The target is the cell fate regulator YlbF (YheA/YmcA/DUF963 family) from Cyclonatronum: MITLEDKTTLLKAAKELGEALKASPEYEQFREAQKVFDADADVQQLVHQYNEVVQQLQRLQQMQQKDEALMTRYRDLNHLIETHPVIHALMNAQKAWKNTAAAANAALTEKLGYDFADMAKAEGGCC

Our starting point is a 65-residue, four-helix minibinder: MNKFSKELEKFLEAIKKNPKLAKKMIKRMKFLKNSDGDSPAFSFLNKLAELSSEEAYEAFAEFLK

Predicted structure:
Amino acid sequence: MITLEDKTTLLKAAKELGEALKASPEYEQFREAQKVFDADADVQQLVHQYNEVVQQLQRLQQMQQKDEALMTRYRDLNHLIETHPVIHALMNAQKAWKNTAAAANAALTEKLGYDFADMAKAEGGCC
Amino acid sequence: MNKFSKELEKFLEAIKKNPKLAKKMIKRMKFLKNSDGDSPAFSFLNKLAELSSEEAYEAFAEFLK
């Protein structure tokens, strides 16, 4: 039986958890790194060039063709991305935030005996 | 995780009190998508952190009706 009090209690608990997660240093650092990433024109151009090369390589692969110059460009761009301080900071912040979220989910799963969020996945598979 | 322990316990108790209602809530959050490399759990918790109070009400509107 579902009551108004049960709905209010669940929504309040979910909002309080969300606010605590939002206030966490890991989430704040992730959002800040994302803002720096989004605002950096050189990084955005680098990512754009990388995506263009990836698309070109995918087209060549579908046609069973090879392009050594394009592969060299891909490797060079990949190296620039892997060593870029703004991109590296975003990736590290995202990893820290994902680890924090995973720890929270592990705590829920241990006490519930099942993965609460897996219920959303069970509806997947259609369009 | 000491920072979240109180909030997690409240959320856990709310789930245990009405598991059917909790399942409806997560199914109604149509913003929960599996991203490449993201688990359903991460997508749910990240969405909770992203939502403002006003956005949370919009996401749960069908749940409240």
């Amino acid at each position: 039986m579902i009551t108004l009090e049960d709905k209010t209690t669940l929504l309040k608990a979910a909002k309080e958890l969300g606010e605590a997660l939002k206030a966490s240093p890991e989430y704040e650092q992730f959002r800040e790194a994302q803002k720096v990433f989004d605002a950096d024109a050189d990084v955005q151009q680098l990512v754009h060039q990388y995506n263009e090369v990836v698309q070109q390589l995918q087209r060549l692969q579908q046609m069973q063709q090879k392009d050594e110059a394009l592969m060299t460009r891909y490797r060079d761009l990949n190296h620039l991305i892997e060593t870029h301080p703004v991109i590296h900071a975003l990736m590290n912040a995202q990893k820290a935030w994902k680890n924090t979220a995973a720890a929270a989910n592990a705590a829920l799963t241990e006490k519930l005996g099942y993965d609460f969020a897996d219920m959303a996945k069970a509806e997947g598979g259609c369009c | 995780m000491n920072k979240f322990s109180k909030e997690l316990e409240k959320f856990l108790e709310a789930i245990k009190k009405n598991p059917k209602l909790a399942k409806k809530m997560i199914k109604r959050m149509k913003f929960l998508k599996n991203s490449d490399g993201d688990s359903p759990a991460f997508s749910f918790l990240n969405k909770l952190a992203e939502l403002s109070s006003e956005e949370a009400y919009e996401a749960f509107a069908e749940f409240l009706k």

The site is mostly helical. One stretch of the target offers the hydrophobic L10, A14, L17 and L21, and another adds W97, A104, L108 and L112, followed by a loop bearing F116. Charged target residues such as D6, E16, K98 and K111 accompany this nonpolar surface.

Nothing here comes from a binding experiment; every structure and every effect is a prediction. We compare each new design with the best so far, which we call the working design.

## Design 1: I26Q

I26Q, in the binder's second helix, is predicted to be beneficial. The isoleucine rests against target F116, A117 and M119. Glutamine still touches F116 and M119 and adds a hydrogen bond to the F116 backbone, so an amide plausibly suits this exposed piece of main chain. We carry Q26 forward.

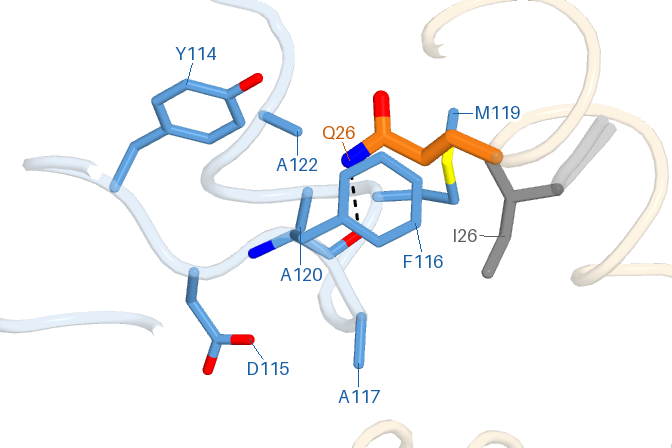
I26Q near target F116, A117 and M119, with the old side chain gray, the new one orange and target residues blue. The close-ups each come from a single predicted structure, whose polar contacts are dashed; the discussion ignores those that don't recur across predictions.

## Design 2: M25V+Q26I+Y57V

M25V+Q26I+Y57V brings a large predicted loss. Binder position 25 lets go of target L10 and A14, position 26 gives up its hydrogen bond, and position 57, in helix 4, keeps target L11 but loses K15. The valines may be too short, though we cannot separate the three effects. The working design stays.

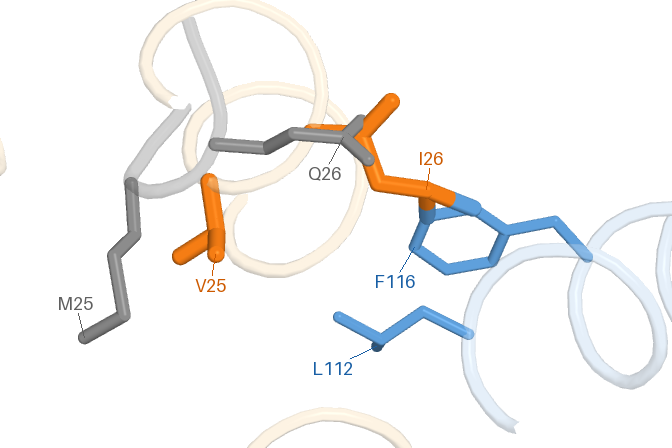
Q26I and M25V with target L112 and F116, the old binder laid onto the new pose.

## Design 3: L45E+N46T+A49V

In helix 3, L45E+N46T+A49V underperforms in silico. Binder L45 lies against target L21, A101, A104 and N105; glutamate loses the last two and puts a charge in largely nonpolar surroundings. T46 lacks the asparagine's hydrogen bond to target W97, while V49 keeps the alanine's partners. The first two substitutions look the likelier causes, but neither is isolated.

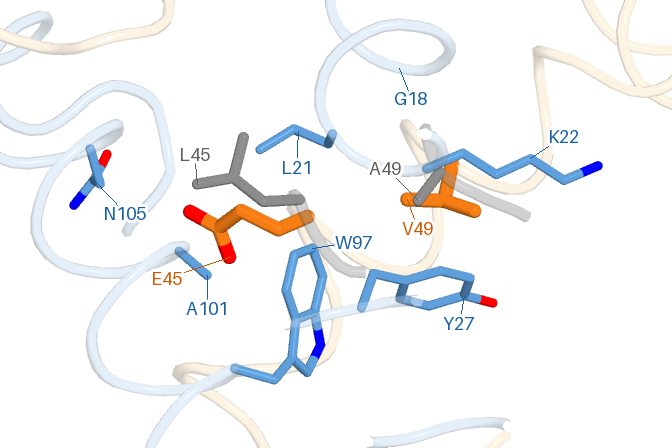
L45E and A49V among target L21, Y27, W97 and A101.

## Design 4: E9S

E9S, in helix 1, is predicted to be strongly deleterious. The glutamate only grazes target K111, and serine has no lasting partner, so local contacts hardly explain it. Farther off, binder N2 separates from target A103 and A107, and binder K3 from target E26, suggesting that the binder's N-terminus shifts.

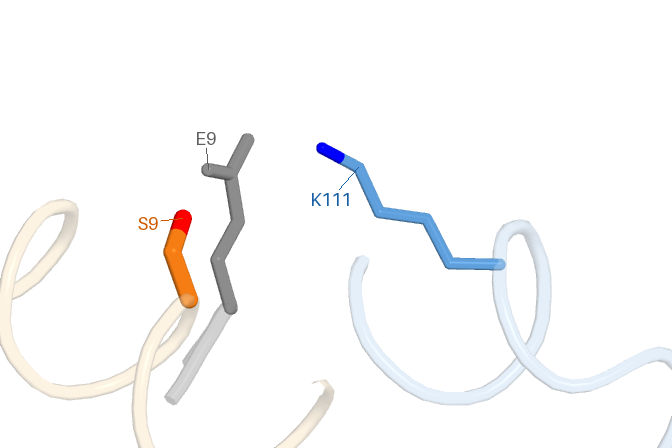
E9S beside target K111.

## Design 5: A14D+A22M+Y57E

A14D+A22M+Y57E is expected to reduce affinity sharply, and the binder can no longer be placed reliably. In the working design, binder A14 sits against target T9 and L10, binder A22 against target F116, and binder Y57 against target L11 and K15. Added charge or bulk may disrupt these contacts.

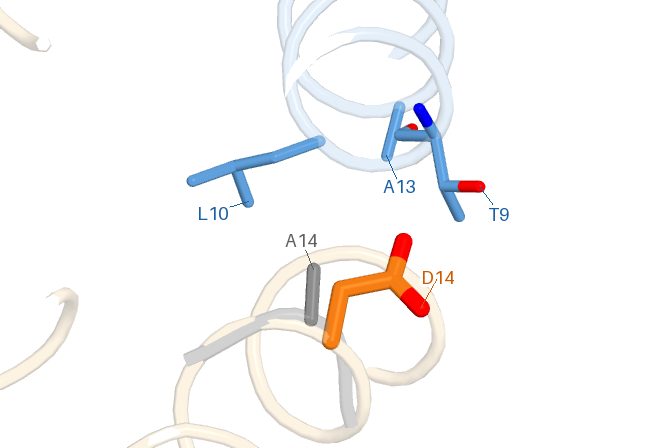
A14D with target T9, L10 and A13.

## Design 6: N18P+M25F+A49K

With N18P+M25F+A49K we see a large predicted loss and no trustworthy model of the complex. Beforehand, the binder's loop residue N18 touches target D6, its M25 covers target L10 and A14, and its A49 nestles among target L21, K22, Y27 and W97. A stiffened loop, a bulky ring or a lysine near target K22 could each contribute.

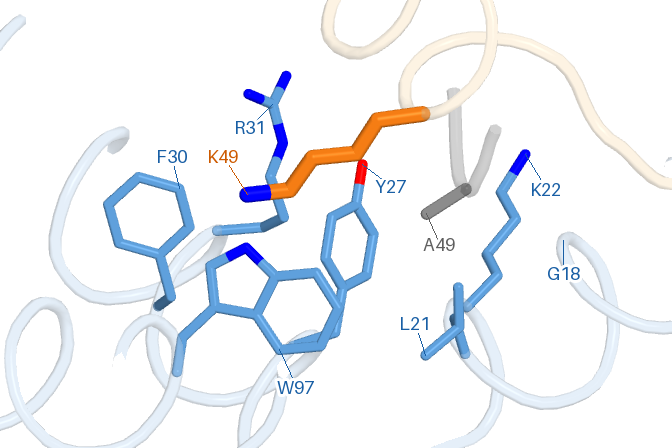
A49K laid onto the earlier design's pose, near target L21, K22, Y27 and W97.

## Design 7: A49I

On its own, A49I is predicted to be neutral. Isoleucine meets the same target residues as alanine: L21, K22, Y27 and W97. There seems to be room for a larger hydrophobic side chain here, but no reward for it, so we keep alanine.

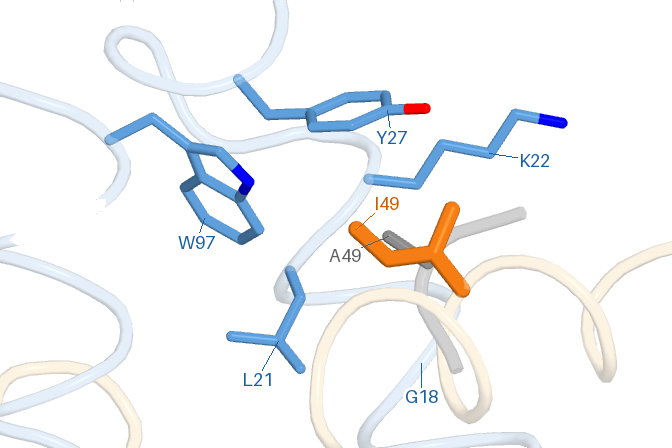
A49I among target G18, L21, K22, Y27 and W97.

## Design 8: F42N

F42N, in helix 3, is expected to reduce affinity. The phenyl ring leans on target W97 and K98, whereas asparagine only brushes K98 and A101. A small polar group probably cannot replace the broad nonpolar face that a ring offers to tryptophan and to the lysine's carbon chain.

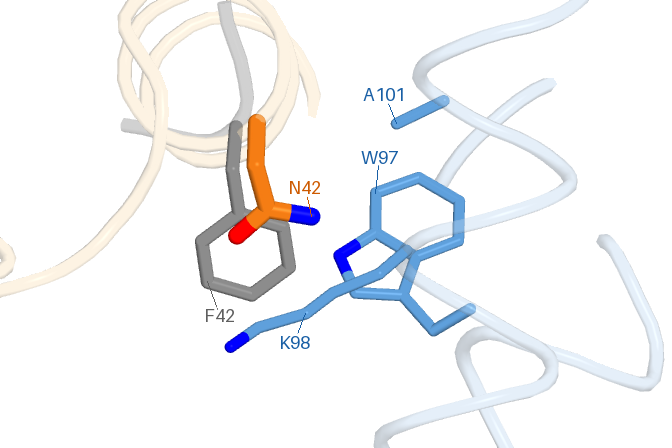
F42N beside target W97, K98 and A101.

## Design 9: Q26L

Q26L performs on a par with the working design in silico. Leucine cannot hydrogen-bond to the target backbone, but it fits against target F116, A117 and A120. Suitable packing can apparently stand in for that bond, so the bond may not be the whole reason glutamine improves on isoleucine. Q26 stays.

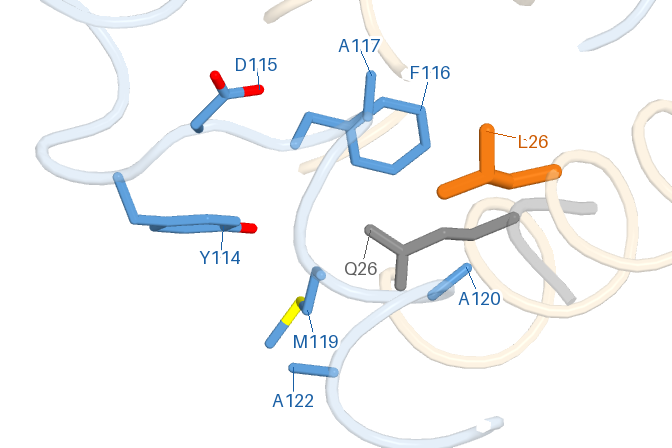
Q26L near target F116, A117, M119 and A120.

## Design 10: F4D

F4D, in the binder's N-terminal loop, produces a large predicted loss. Phenylalanine sits among target A20, L21, S24 and T100. Aspartate leaves that patch and pairs with target K111, while binder N2 and K3 lose their contacts. The new salt bridge seems a poor exchange for the ring's hydrophobic packing.

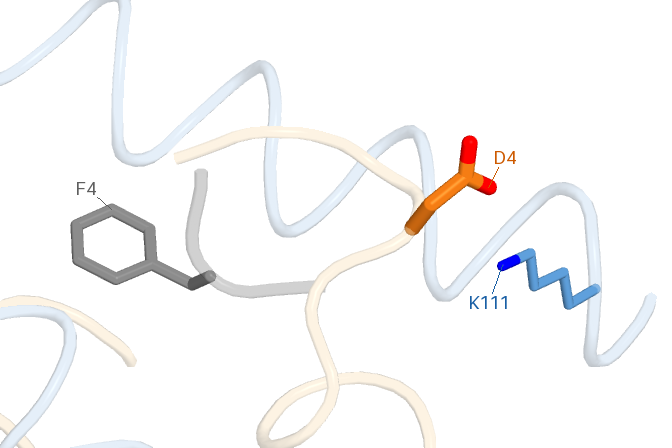
F4D with target K111, the old binder laid onto the new pose.

## Design 11: K23Y

K23Y, in helix 2, is expected to leave affinity about the same. Lysine hydrogen-bonds to the backbone of target A122; tyrosine instead lies against target M119 and hydrogen-bonds to E123. It looks like an even trade, and the working design keeps lysine.

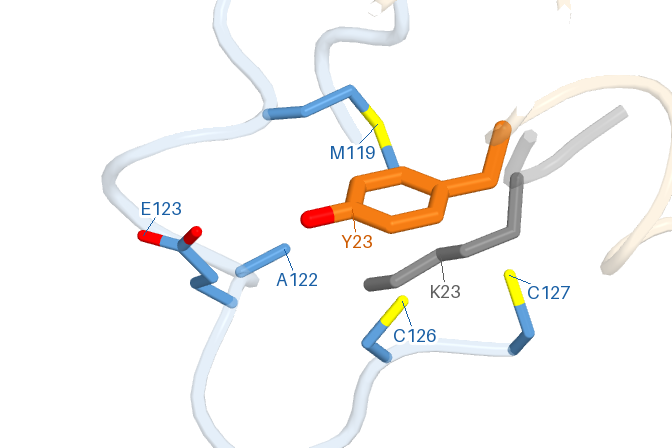
K23Y near target M119, A122 and E123.

## Design 12: F4I+K27E+E50D

Together, F4I+K27E+E50D is predicted to be deleterious. Binder I4 holds target A20 and L21 but misses S24 and T100, and contacts from binder N2 and K3 again disappear. Binder E27 only skims target M119, where lysine had no stable partner, and binder D50 gains a hydrogen bond to target Y27. Poorer filling at position 4 is a plausible, unproven cause.

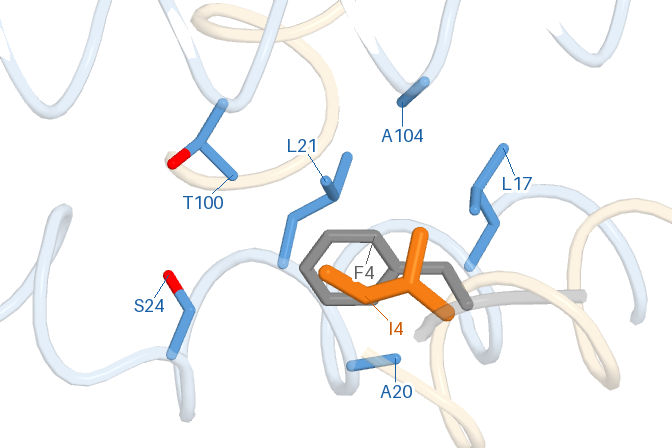
F4I among target A20, L21, S24 and T100.

## Design 13: K17R+K30A+K65Q

K17R+K30A+K65Q outperforms the working design in silico. At the end of helix 1, binder K17 forms a salt bridge with target D6; arginine engages both E5 and D6, as its broad guanidinium group allows. Binder A30 largely withdraws from target M119, and position 65 stays in only marginal contact with target K7. Arginine is the tempting explanation, but no design tests it alone. All three substitutions join Q26 in the working design.

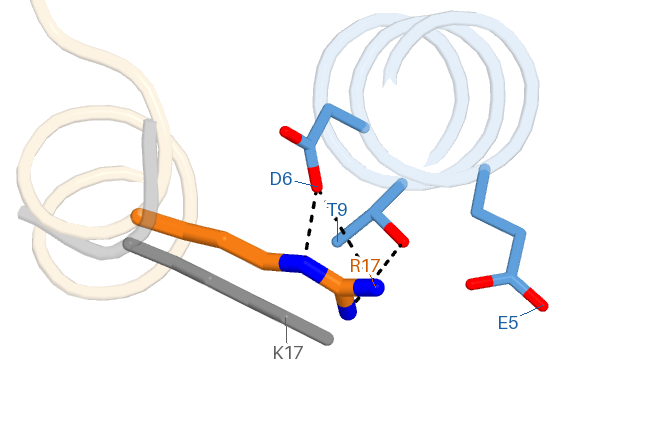
K17R beside target E5, D6 and T9.

## Design 14: F4W

F4W underperforms by a wide margin in silico. Tryptophan retains target L21 but trades A20, S24 and T100 for A103 and A104, and binder N2 loses its hydrogen bond to the backbone of target A103. Being aromatic is apparently not enough; the larger ring may fit the patch poorly.

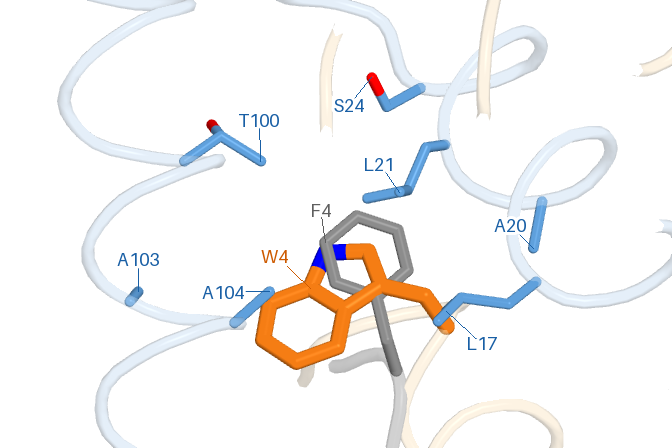
F4W with target A20, L21, T100, A103 and A104.

## Design 15: M25F+M29D+F42V

For M25F+M29D+F42V, the predicted loss is large. Binder F25 keeps target L10 but not A14, and binder V42 gives up target W97 and K98 for faint contact with A101 and A102. Position 29 has no consistent partner before or after. Losing the ring at 42 echoes F42N, though the other substitutions may add to the cost.

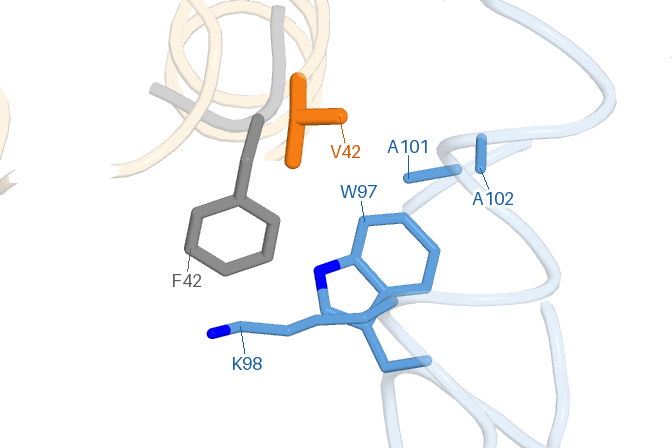
F42V near target W97, K98, A101 and A102.

## Design 16: L8D

L8D is expected to reduce affinity greatly, and no dependable bound arrangement emerges. This helix 1 leucine spans target L17 and A104, linking the two helical stretches of the site. Aspartate would probably bury a charge there while removing the hydrophobic contact.

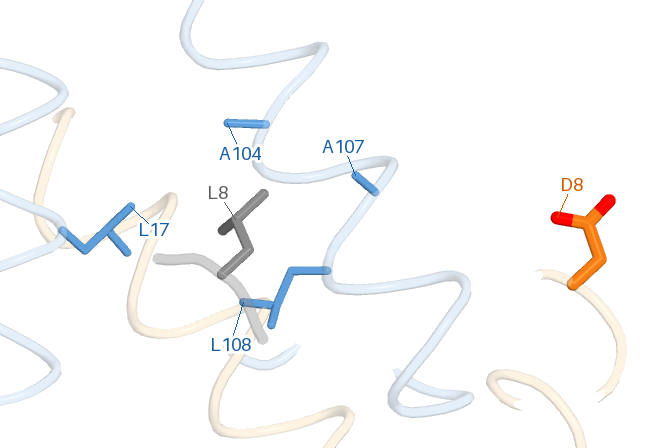
L8D laid onto the earlier design's pose, with target L17, A104, A107 and L108.

## Design 17: Q26D

Q26D is predicted to be highly deleterious. In the current working design, glutamine touches target F116, A117 and M119 and hydrogen-bonds to the A117 backbone. Aspartate retains only contact with A117. Since leucine manages without a hydrogen bond, the likelier problems are short reach and negative charge, perhaps aggravated by nearby target D118.

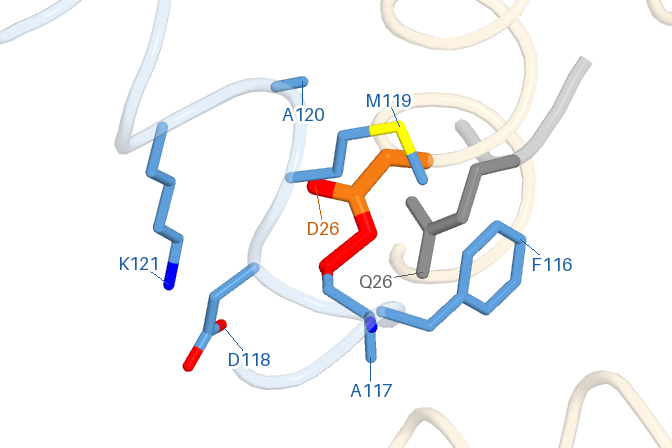
Q26D near target F116, A117, D118 and M119.

## Design 18: K16Y

K16Y, in helix 1, gives a large predicted loss. Lysine scarcely reaches target K111 and L112, while tyrosine hydrogen-bonds to the K111 backbone and rests on L112. Elsewhere, however, binder L8 parts from target L17, and binder N2 from target A107. The new contacts may come at the price of shifting the helix.

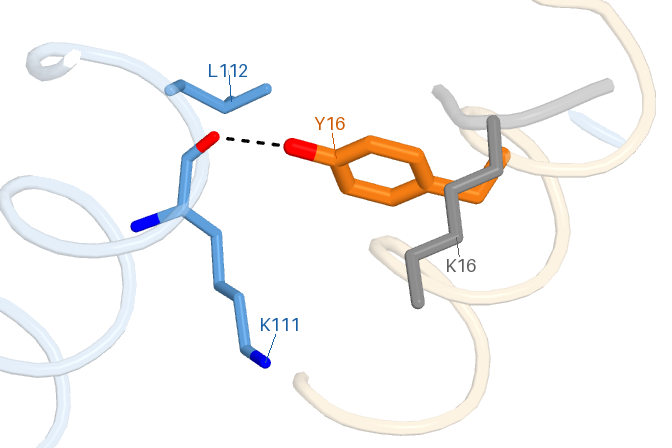
K16Y beside target K111 and L112.

## Design 19: F4W+I15V+F44L

F4W+I15V+F44L severely underperforms in silico. Binder W4 stays near target A20, L21 and T100 this time, but contacts from binder N2 and K3 are still lost. Binder I15 and F44 both touch target F116, and neither smaller replacement does. F4W alone already brings a large predicted loss, so the cost of the other two remains uncertain.

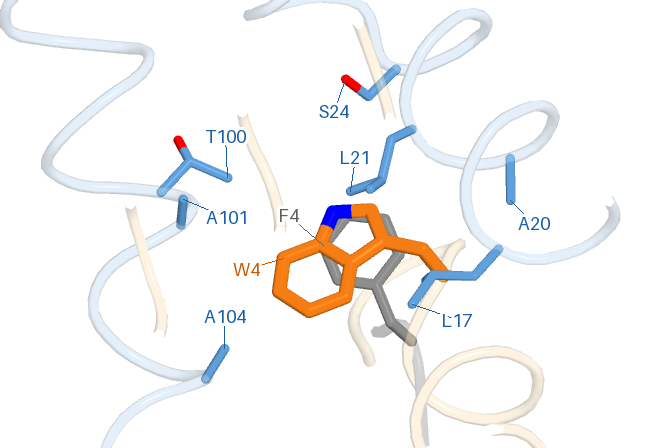
F4W among target A20, L21, T100 and A104.

## What this target wants

The best design overall carries K17R+Q26+K30A+K65Q, with Q26 coming from I26Q, and shows a large predicted gain over the start: MNKFSKELEKFLEAIKRNPKLAKKMQKRMAFLKNSDGDSPAFSFLNKLAELSSEEAYEAFAEFLQ

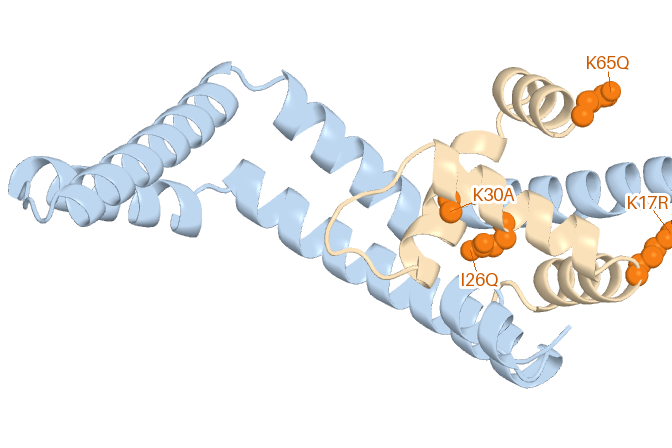
The whole final complex, with the target pale blue, the binder pale orange and side chains that differ from the start as orange spheres.

The predictions favor a closely fitted hydrophobic core. On the binder, that means phenylalanine at 4 against target A20, L21, S24 and T100, leucine at 8 between target L17 and A104, and phenylalanine at 42 against target W97 and K98. Binder F11, L12, I15, M25, F44 and L45 extend this surface in the model, although none is tested alone. Binder position 49 accepts alanine or isoleucine.

Around that core, the predictions favor glutamine or leucine at binder position 26, beside the target's F116 loop. They also favor arginine at 17, facing target E5 and D6, at least in company with binder A30 and Q65. Position 23 takes lysine or tyrosine.

They disfavor aspartate at binder positions 4, 8 and 26, tryptophan at 4 and a small polar residue at 42. They also favor keeping binder E9 and K16: both look peripheral, yet the substitution tried at each is expected to reduce affinity sharply.